# A minibinder against a putative Entamoeba cysteine proteinase

The starting design was a helical, 64-residue minibinder that lay against a mostly helical surface of a putative cysteine proteinase from Entamoeba.

Target sequence: MFAVILLGLCANAITFDQWQSKYKFKYSPVERLRRKAIFISNFNYVKEFNKNHGFELSVEGPHAALTSEEYQALLNKQIIGNENKGIEAVNLKSNKQVPASVDWRAEGKVTPVRDQGGCSSCYSFGAVAAIESRLLISGTTRYTAQTLDLSEQQIVDCAVLAKGCNGGTLQASYNYVKSNGLMEEKDNPYTGKDGKCLYDKTKIKVSIEGLRTADISDAALTAAIAEAPVGVCIDASQISFQLYKSGVYDEPKCKKIMNHCVAAVGYGSQDGQDYYIVKNSWGSFWGMDGYILMSRNKNNQCGICTGISFPVGVKEI

Starting design: DDPLALIDRRNRFADAFAAYLRFLLSPNAGDPAERARLSGVVAREQSKLTPEQLRAYLRQVFFN

The two are predicted to dock like this:
């Protein structure tokens, strides 16, 4: 009797076996037992969390069988916090009024969500996302959001001022592309591992002229996003980010440190909560089809305004 | 009980139990000093959960 009712209720909850099968993770027998135990511990936390919070968690994402220590070990350790020193800030004193909301996805100016896997390459994915969106916005390219796919692996393997799968910065990524240009994904496919630099000048498809930043404020970030998607870095260290599912992310434990780089592709408000629309690189099963709504106008929560950077002069070659 | 503290206690227990099982399945499983050390770690981490918490958790792990 109750087993049938519980199966009906559990029809909406992913099991460890389904989760493992979906991601095709392989474990030795003892490790599988350990991973299942951790997954269930996270699931129990999610159930309790969702009773009393304004946003929701789930165990559908790729990190659902990781401990907090293992998850935090995947985060970017190369961001110090002063990477924008000496970079020209966009002058937002132009007095341009910005729309109440922006969603560059609705304009067809955002490429699909990608998946960095177990490589700490967020800095490459964030930079490439910003480059892709600015190229699409330029109106000068034959690419569409569905056909444009530039190589994050090229930056992982070739940007000597970054540390490959051990982290890096948006700024090192943009500076690499400024000097060398960027190939398509098909010419340098993503492996999720450190590899040999396969740069080939005959295959460069996109160039940039440089990078810019903005003032450290929600107003400056909002105005920058109104012009085009931008790269940002955040504190993603909380379990609520690891297991984020939906709603406006509002985490009092967030610090203003930076350990994960992403792309801000819009902003808006819902139910009195201001948010940024943030494109992650953990696949489409994490969050809202690979996106997170992060608190906006909440005192630079999670450091989202601290490391604003974006490419300029983006063009197809 | 703090939910973040509870997840940490469960995960430390899971880590300790997995390490003990790996030892029992290893060529060195006959080492009584290492067996005592690892089973002691398991017992220590287990004691940080109430009997009810432990039973509920183990039921979930072994019965899905």
């Amino acid at each position: 009797m109750f087993a049938v009712i519980l199966l009906g209720l559990c029809a909406n909850a992913i099991t460890f076996d389904q989760w493992q099968s979906k991601y095709k993770f392989k474990y030795s027998p003892v490790e599988r037992l350990r991973r299942k135990a951790i997954f269930i511990s996270n699931f129990n936390y999610v159930k309790e969390f969702n009773k009393n919070h304004g946003f929701e968690l789930s165990v559908e994402g790729p990190h659902a069988a990781l401990t907090s220590e293992e998850y935090q070990a995947l985060l970017n350790k190369q961001i110090i916090g002063n990477e924008n020193k000496g970079i020209e800030a966009v002058n937002l004193k132009s007095n341009k009024q910005v729309p109440a909301s922006v969603d560059w996805r609705a304009e067809g100016k955002v490429t699909p969500v990608r998946d960095q896997g177990g490589c700490s390459s967020c800095y490459s994915f964030g930079a490439v996302a910003a480059i892709e969106s600015r190229l699409l916005i330029s109106g000068t390219t034959r690419y569409t959001a569905q056909t444009l796919d530039l190589s994050e692996q090229q930056i992982v393997d070739c940007a000597v001022l970054a540390k490959g799968c051990n982290g890096g910065t948006l700024q090192a990524s943009y500076n690499y592309v400024k000097s060398n240009g960027l190939m398509e994904e098909k010419d340098n496919p993503y492996t999720g591992k450190d590899g040999k630099c396969l740069y080939d000048k005959t295959k460069i498809k996109v160039s940039i002229e440089g990078l810019r930043t903005a003032d450290i404020s929600d107003a400056a970030l909002t105005a920058a996003i109104a012009e085009a998607p931008v790269g940002v870095c955040i504190d993603a260290s909380q379990i609520s980010f690891q297991l984020y599912k939906s709603g406006v992310y509002d985490e009092p434990k967030c610090k203003k440190i930076m350990n994960h780089c992403v792309a801000a592709v819009g902003y808006g408000s819902q139910d009195g909560q201001d948010y940024y629309i943030v494109k992650n690189s953990w696949g489409s099963f994490w969050g809202m089809d690979g996106y997170i709504l992060m608190s906006r106008n909440k005192n630079n929560q999670c450091g989202i305004c601290t490391g604003i950077s974006f490419p300029v002069g983006v063009k197809e070659i | 009980d703090d939910p973040l503290a509870l997840i940490d206690r469960r995960n430390r227990f899971a880590d300790a139990f997995a390490a003990y099982l790996r030892f029992l399945l290893s060529p060195n499983a006959g080492d009584p000093a290492e067996r005592a050390r690892l089973s002691g770690v398991v017992a220590r981490e287990q004691s940080k959960l109430t009997p009810e918490q432990l039973r509920a958790y183990l039921r979930q792990v072994f019965f899905n």

All structures were modeled, so every effect on binding described here is a prediction rather than a measurement.

Binder helix 1 ran from target Tyr45, touched by Pro3, Leu4 and Ile7, to target Val30, touched by Leu21 and Arg22. Helix 3 set Tyr57, Gln60, Val61 and Phe62 against the target between Leu33 and Asn44. Each step mutated the baseline, the best design so far, and was compared with it.

## Polar contacts along helix 1

Step 1 put glutamine in place of Arg22 and gave a far poorer predicted binder. The arginine had rested on target Val30 and formed a salt bridge with Glu31, though it lay near the like-charged Arg34. Losing the bridge may have mattered, but the variant could not be placed reliably.

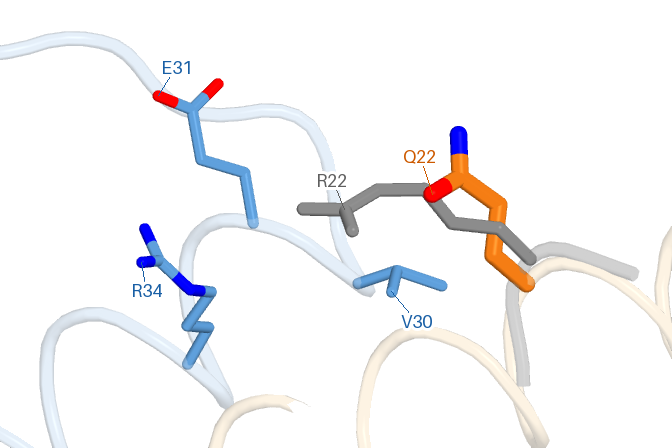
Glutamine (orange) in place of Arg22 (gray), with target Val30, Glu31 and Arg34 (blue). Throughout, dashed lines are the polar contacts of just the one model drawn; only those that persist from model to model count as bonds in the text.

Asparagine in place of Asp15, in step 2, was predicted to be strongly deleterious. The amide kept the aspartate's shape but lacked the charge behind its salt bridge to target Arg34. No dependable pose emerged.

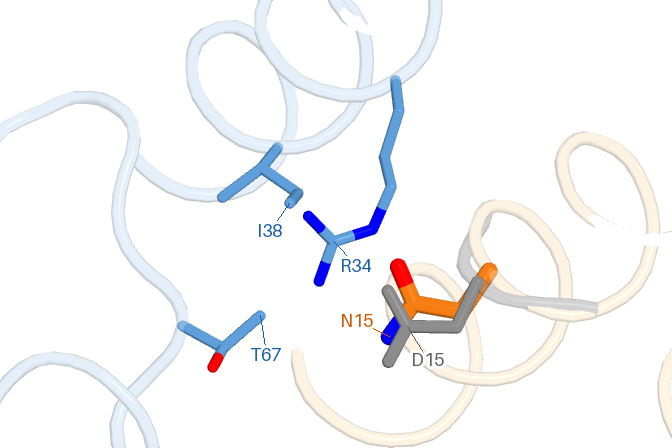
Asparagine in place of Asp15, overlaid on the baseline pose near target Arg34, Ile38 and Thr67.

Step 3 combined methionine in place of Arg22, isoleucine in place of Leu25 and phenylalanine in place of Gln60, making a much poorer predicted binder. The new side chains could supply neither the bridge to target Glu31 nor the hydrogen bond to Asn44, while Leu25 had only grazed target Val30. The pose was uncertain, and no single mutation could be blamed.

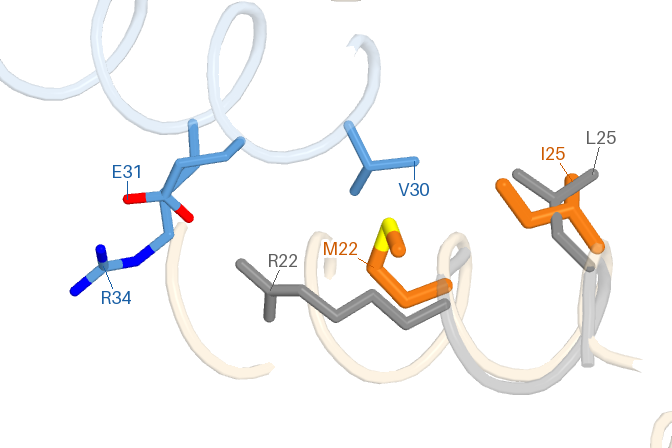
Methionine in place of Arg22 and isoleucine in place of Leu25, overlaid on the baseline pose near target Val30, Glu31 and Arg34.

In step 4, leucine in place of Asn11 was predicted to be highly deleterious. The asparagine had nestled against target Ile38 and Thr67 and hydrogen-bonded to Ser41. Leucine cannot make that bond, perhaps explaining why no convincing arrangement appeared.

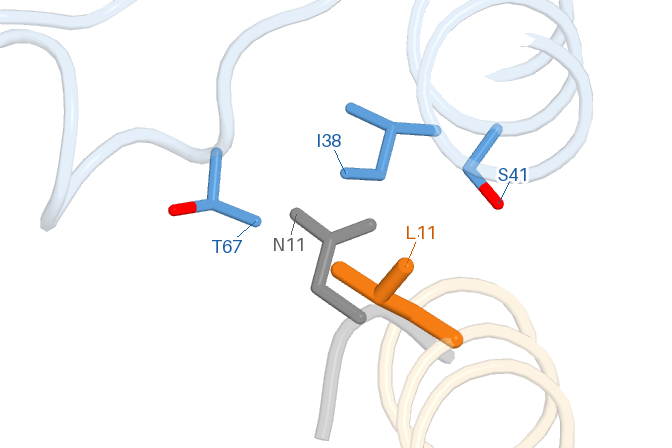
Leucine in place of Asn11, with target Ile38, Ser41 and Thr67.

## The middle of the interface and its flanks

Step 5, leucine in place of Tyr57, produced a poorer predicted binder. From helix 3, the tyrosine had covered target Ala37, Ile40 and Ser41 and hydrogen-bonded to the Ala37 backbone. Leucine, shorter and without a hydroxyl, kept only the packing against Ala37. Elsewhere, binder Leu4 reached target Ile239, but Asn11 lost its bond to target Ser41.

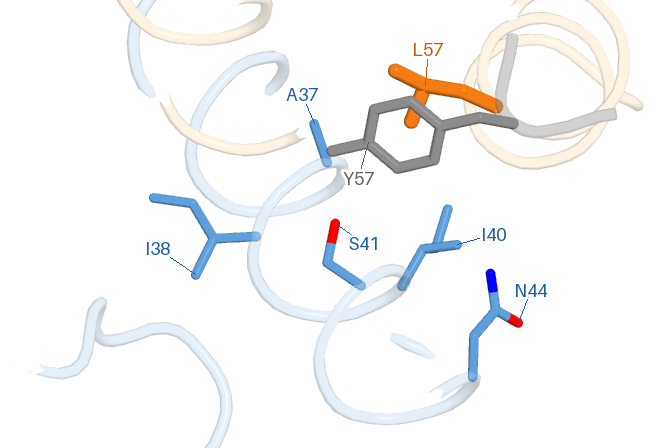
Leucine in place of Tyr57, with target Ala37, Ile40 and Ser41.

Glutamine in place of Asp15 was predicted to be severely deleterious in step 6. Like asparagine, it left the binder's position unresolved, suggesting that this baseline depended on a negative charge facing target Arg34.

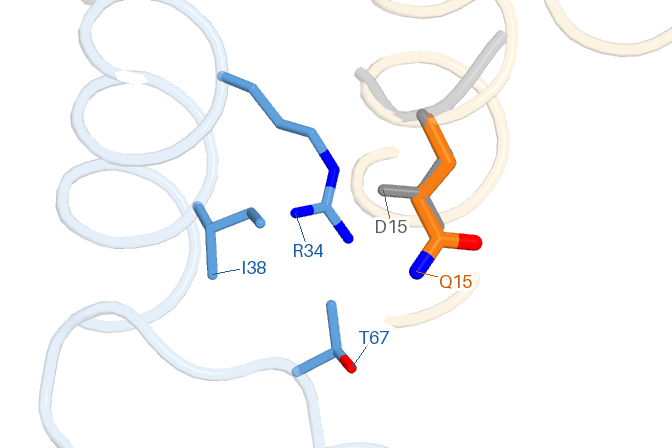
Glutamine in place of Asp15, overlaid on the baseline pose near target Arg34, Ile38 and Thr67.

Step 7 combined glutamate in place of Leu4, asparagine in place of Asp15 and glutamine in place of Arg22. The result was a better predicted binder and replaced the starting design as the baseline. Glu4 still leaned on target Tyr45 and added a salt bridge to Lys253, in a target loop. Asn15 hydrogen-bonded to target Arg34, and Gln22 just brushed target Val30. These last two mutations had each been strongly unfavorable alone. The new bridge may have compensated for the two lost ones, but Glu4 was never tested separately.

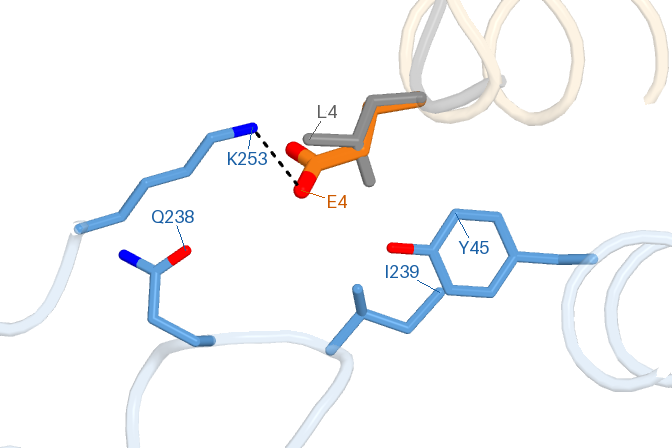
Glutamate in place of Leu4, with target Tyr45, Gln238, Ile239 and Lys253.

With phenylalanine in place of Ile7, step 8 yielded a far poorer predicted binder. The isoleucine had fitted against target Ser41, Asn42 and Tyr45. A rigid ring may not suit that partly polar site, although there was no trustworthy pose to confirm this.

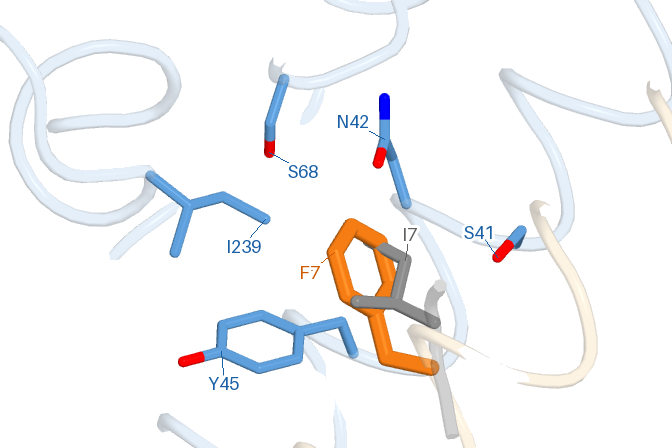
Phenylalanine in place of Ile7, with target Ser41, Asn42 and Tyr45.

## Around target Val30 and Ile40

Step 9 put alanine in place of Leu21 and was predicted to be deleterious. Both residues touched target Val30, so the loss presumably came from alanine burying less nonpolar surface.

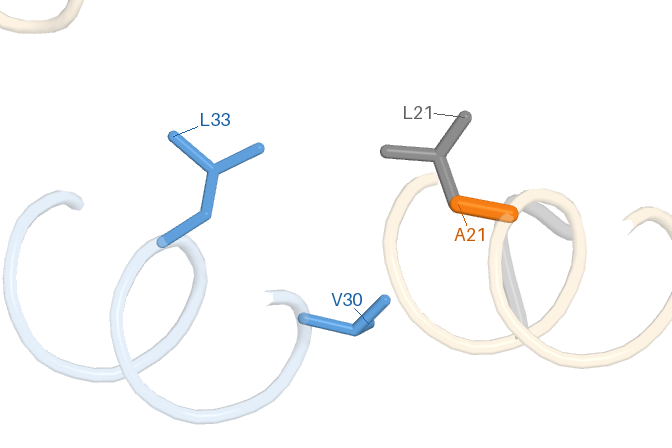
Alanine in place of Leu21, with target Val30 and Leu33.

Valine in place of Gln22 made step 10 a poorer predicted binder. Valine packed against target Val30, which glutamine had hardly reached, and binder Glu4 gained a hydrogen bond to target Tyr45. These contacts did not explain the decline.

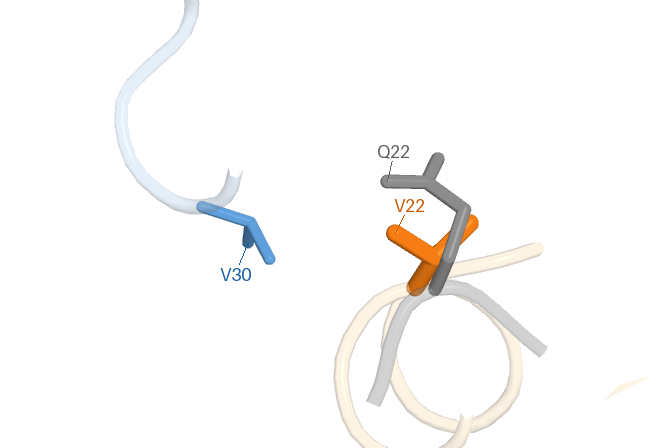
Valine in place of Gln22, with target Val30.

Step 11 introduced alanine in place of Asn15, isoleucine in place of Phe17 and serine in place of Gln60, together predicted to be strongly deleterious. Asn15 had bonded to target Arg34, Phe17 had skimmed target Leu33, and Gln60 had met target Ile40 and Asn44. The smaller side chains probably fell short of these partners, but the pose was unreliable and their effects inseparable.

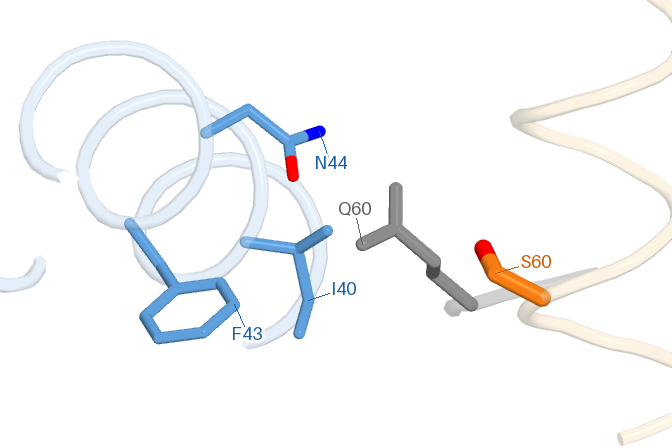
Serine in place of Gln60, overlaid on the baseline pose near target Ile40, Phe43 and Asn44.

In step 12, leucine in place of Gln60 gave a much poorer predicted binder, with no well-defined placement. Leucine could in principle still cover target Ile40, so glutamine's hydrogen bond to target Asn44 was the likelier loss.

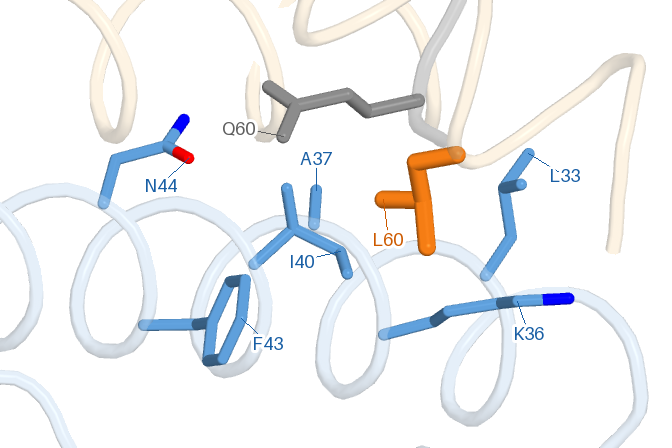
Leucine in place of Gln60, with target Lys36, Ile40 and Asn44.

## The start of helix 1 and the interface rim

Serine in place of Ala5, in step 13, was predicted to be beneficial and entered the baseline. Neither residue made lasting contact with the target, but binder Arg10 gained hydrogen bonds to the side chain and backbone of target Ser41. Any benefit was probably indirect.

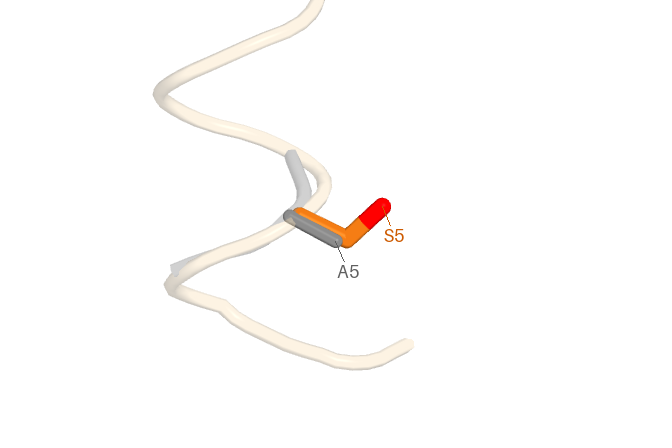
Serine in place of Ala5, with no target residue near enough to draw.

Step 14 joined phenylalanine in place of Pro3, isoleucine in place of Leu21 and tryptophan in place of Phe62, and was a far poorer predicted binder. On the target, Pro3 had contacted Tyr45 and Glu48, Leu21 had met Val30, and Phe62 had covered Leu33. Added bulk or altered branching may have spoiled the fit, but without a credible pose the cause remained open.

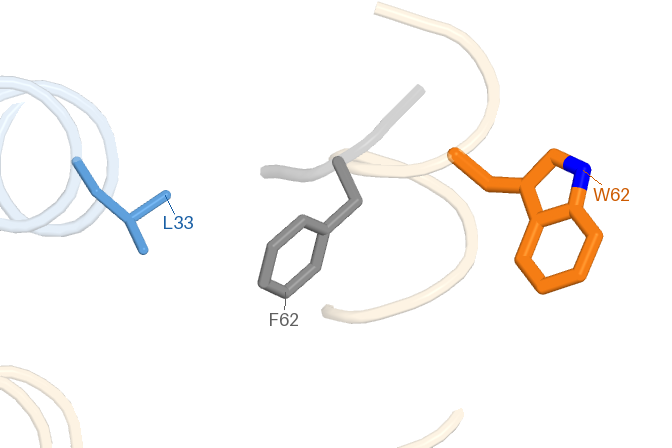
Tryptophan in place of Phe62, overlaid on the baseline pose near target Leu33.

Step 15 put arginine in place of Ile7, giving a better predicted binder that became the baseline. Arginine kept the packing against target Ser41 and Tyr45, extended it to Ile239, and hydrogen-bonded to Asn42, Ser68, Gln242 and the Leu66 backbone. Its flexible stem and polar tip apparently suited the site in a way phenylalanine had not. Binder Glu4 shifted its packing from target Tyr45 to Ile239, Asn11 picked up contact with target Ile38, and Asp8 no longer lay near the target's like-charged Glu69. Binder Arg10 lost its bond to the target Ser41 backbone.

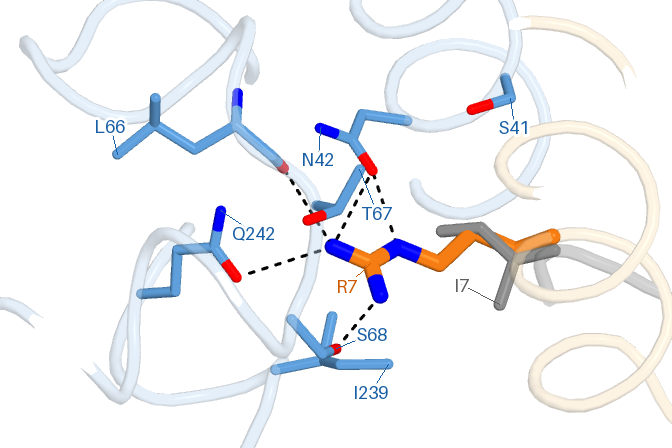
Arginine in place of Ile7, with target Ser41, Asn42, Leu66, Ser68, Ile239 and Gln242.

## The whole interface

The best design carried Glu4, Ser5, Arg7, Asn15 and Gln22. It was a far better predicted binder than the start, with a confidently modeled interface.

Final design: DDPESLRDRRNRFANAFAAYLQFLLSPNAGDPAERARLSGVVAREQSKLTPEQLRAYLRQVFFN

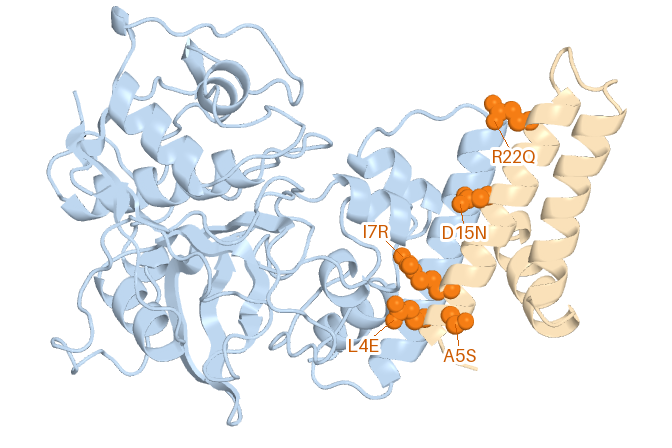
The final complex, with the target pale blue, the binder pale orange and the mutated side chains as orange spheres.

On helix 1, the predictions favored a long hydrogen-bond donor at position 7, a small amide at 11 and leucine at 21, with serine at 5 seemingly helping indirectly. Neutral amides at 15 and 22 were favored only together and alongside glutamate at 4, which reached target Lys253. On helix 3, they favored side chains that both pack and hydrogen-bond: tyrosine at 57 and glutamine at 60.

They argued against leucine at 11, 57 or 60, phenylalanine at 7, alanine at 21, valine at 22, and removing either original salt bridge on its own. Overall, the predictions favored polar partners for this target's polar groups over added hydrophobic contact.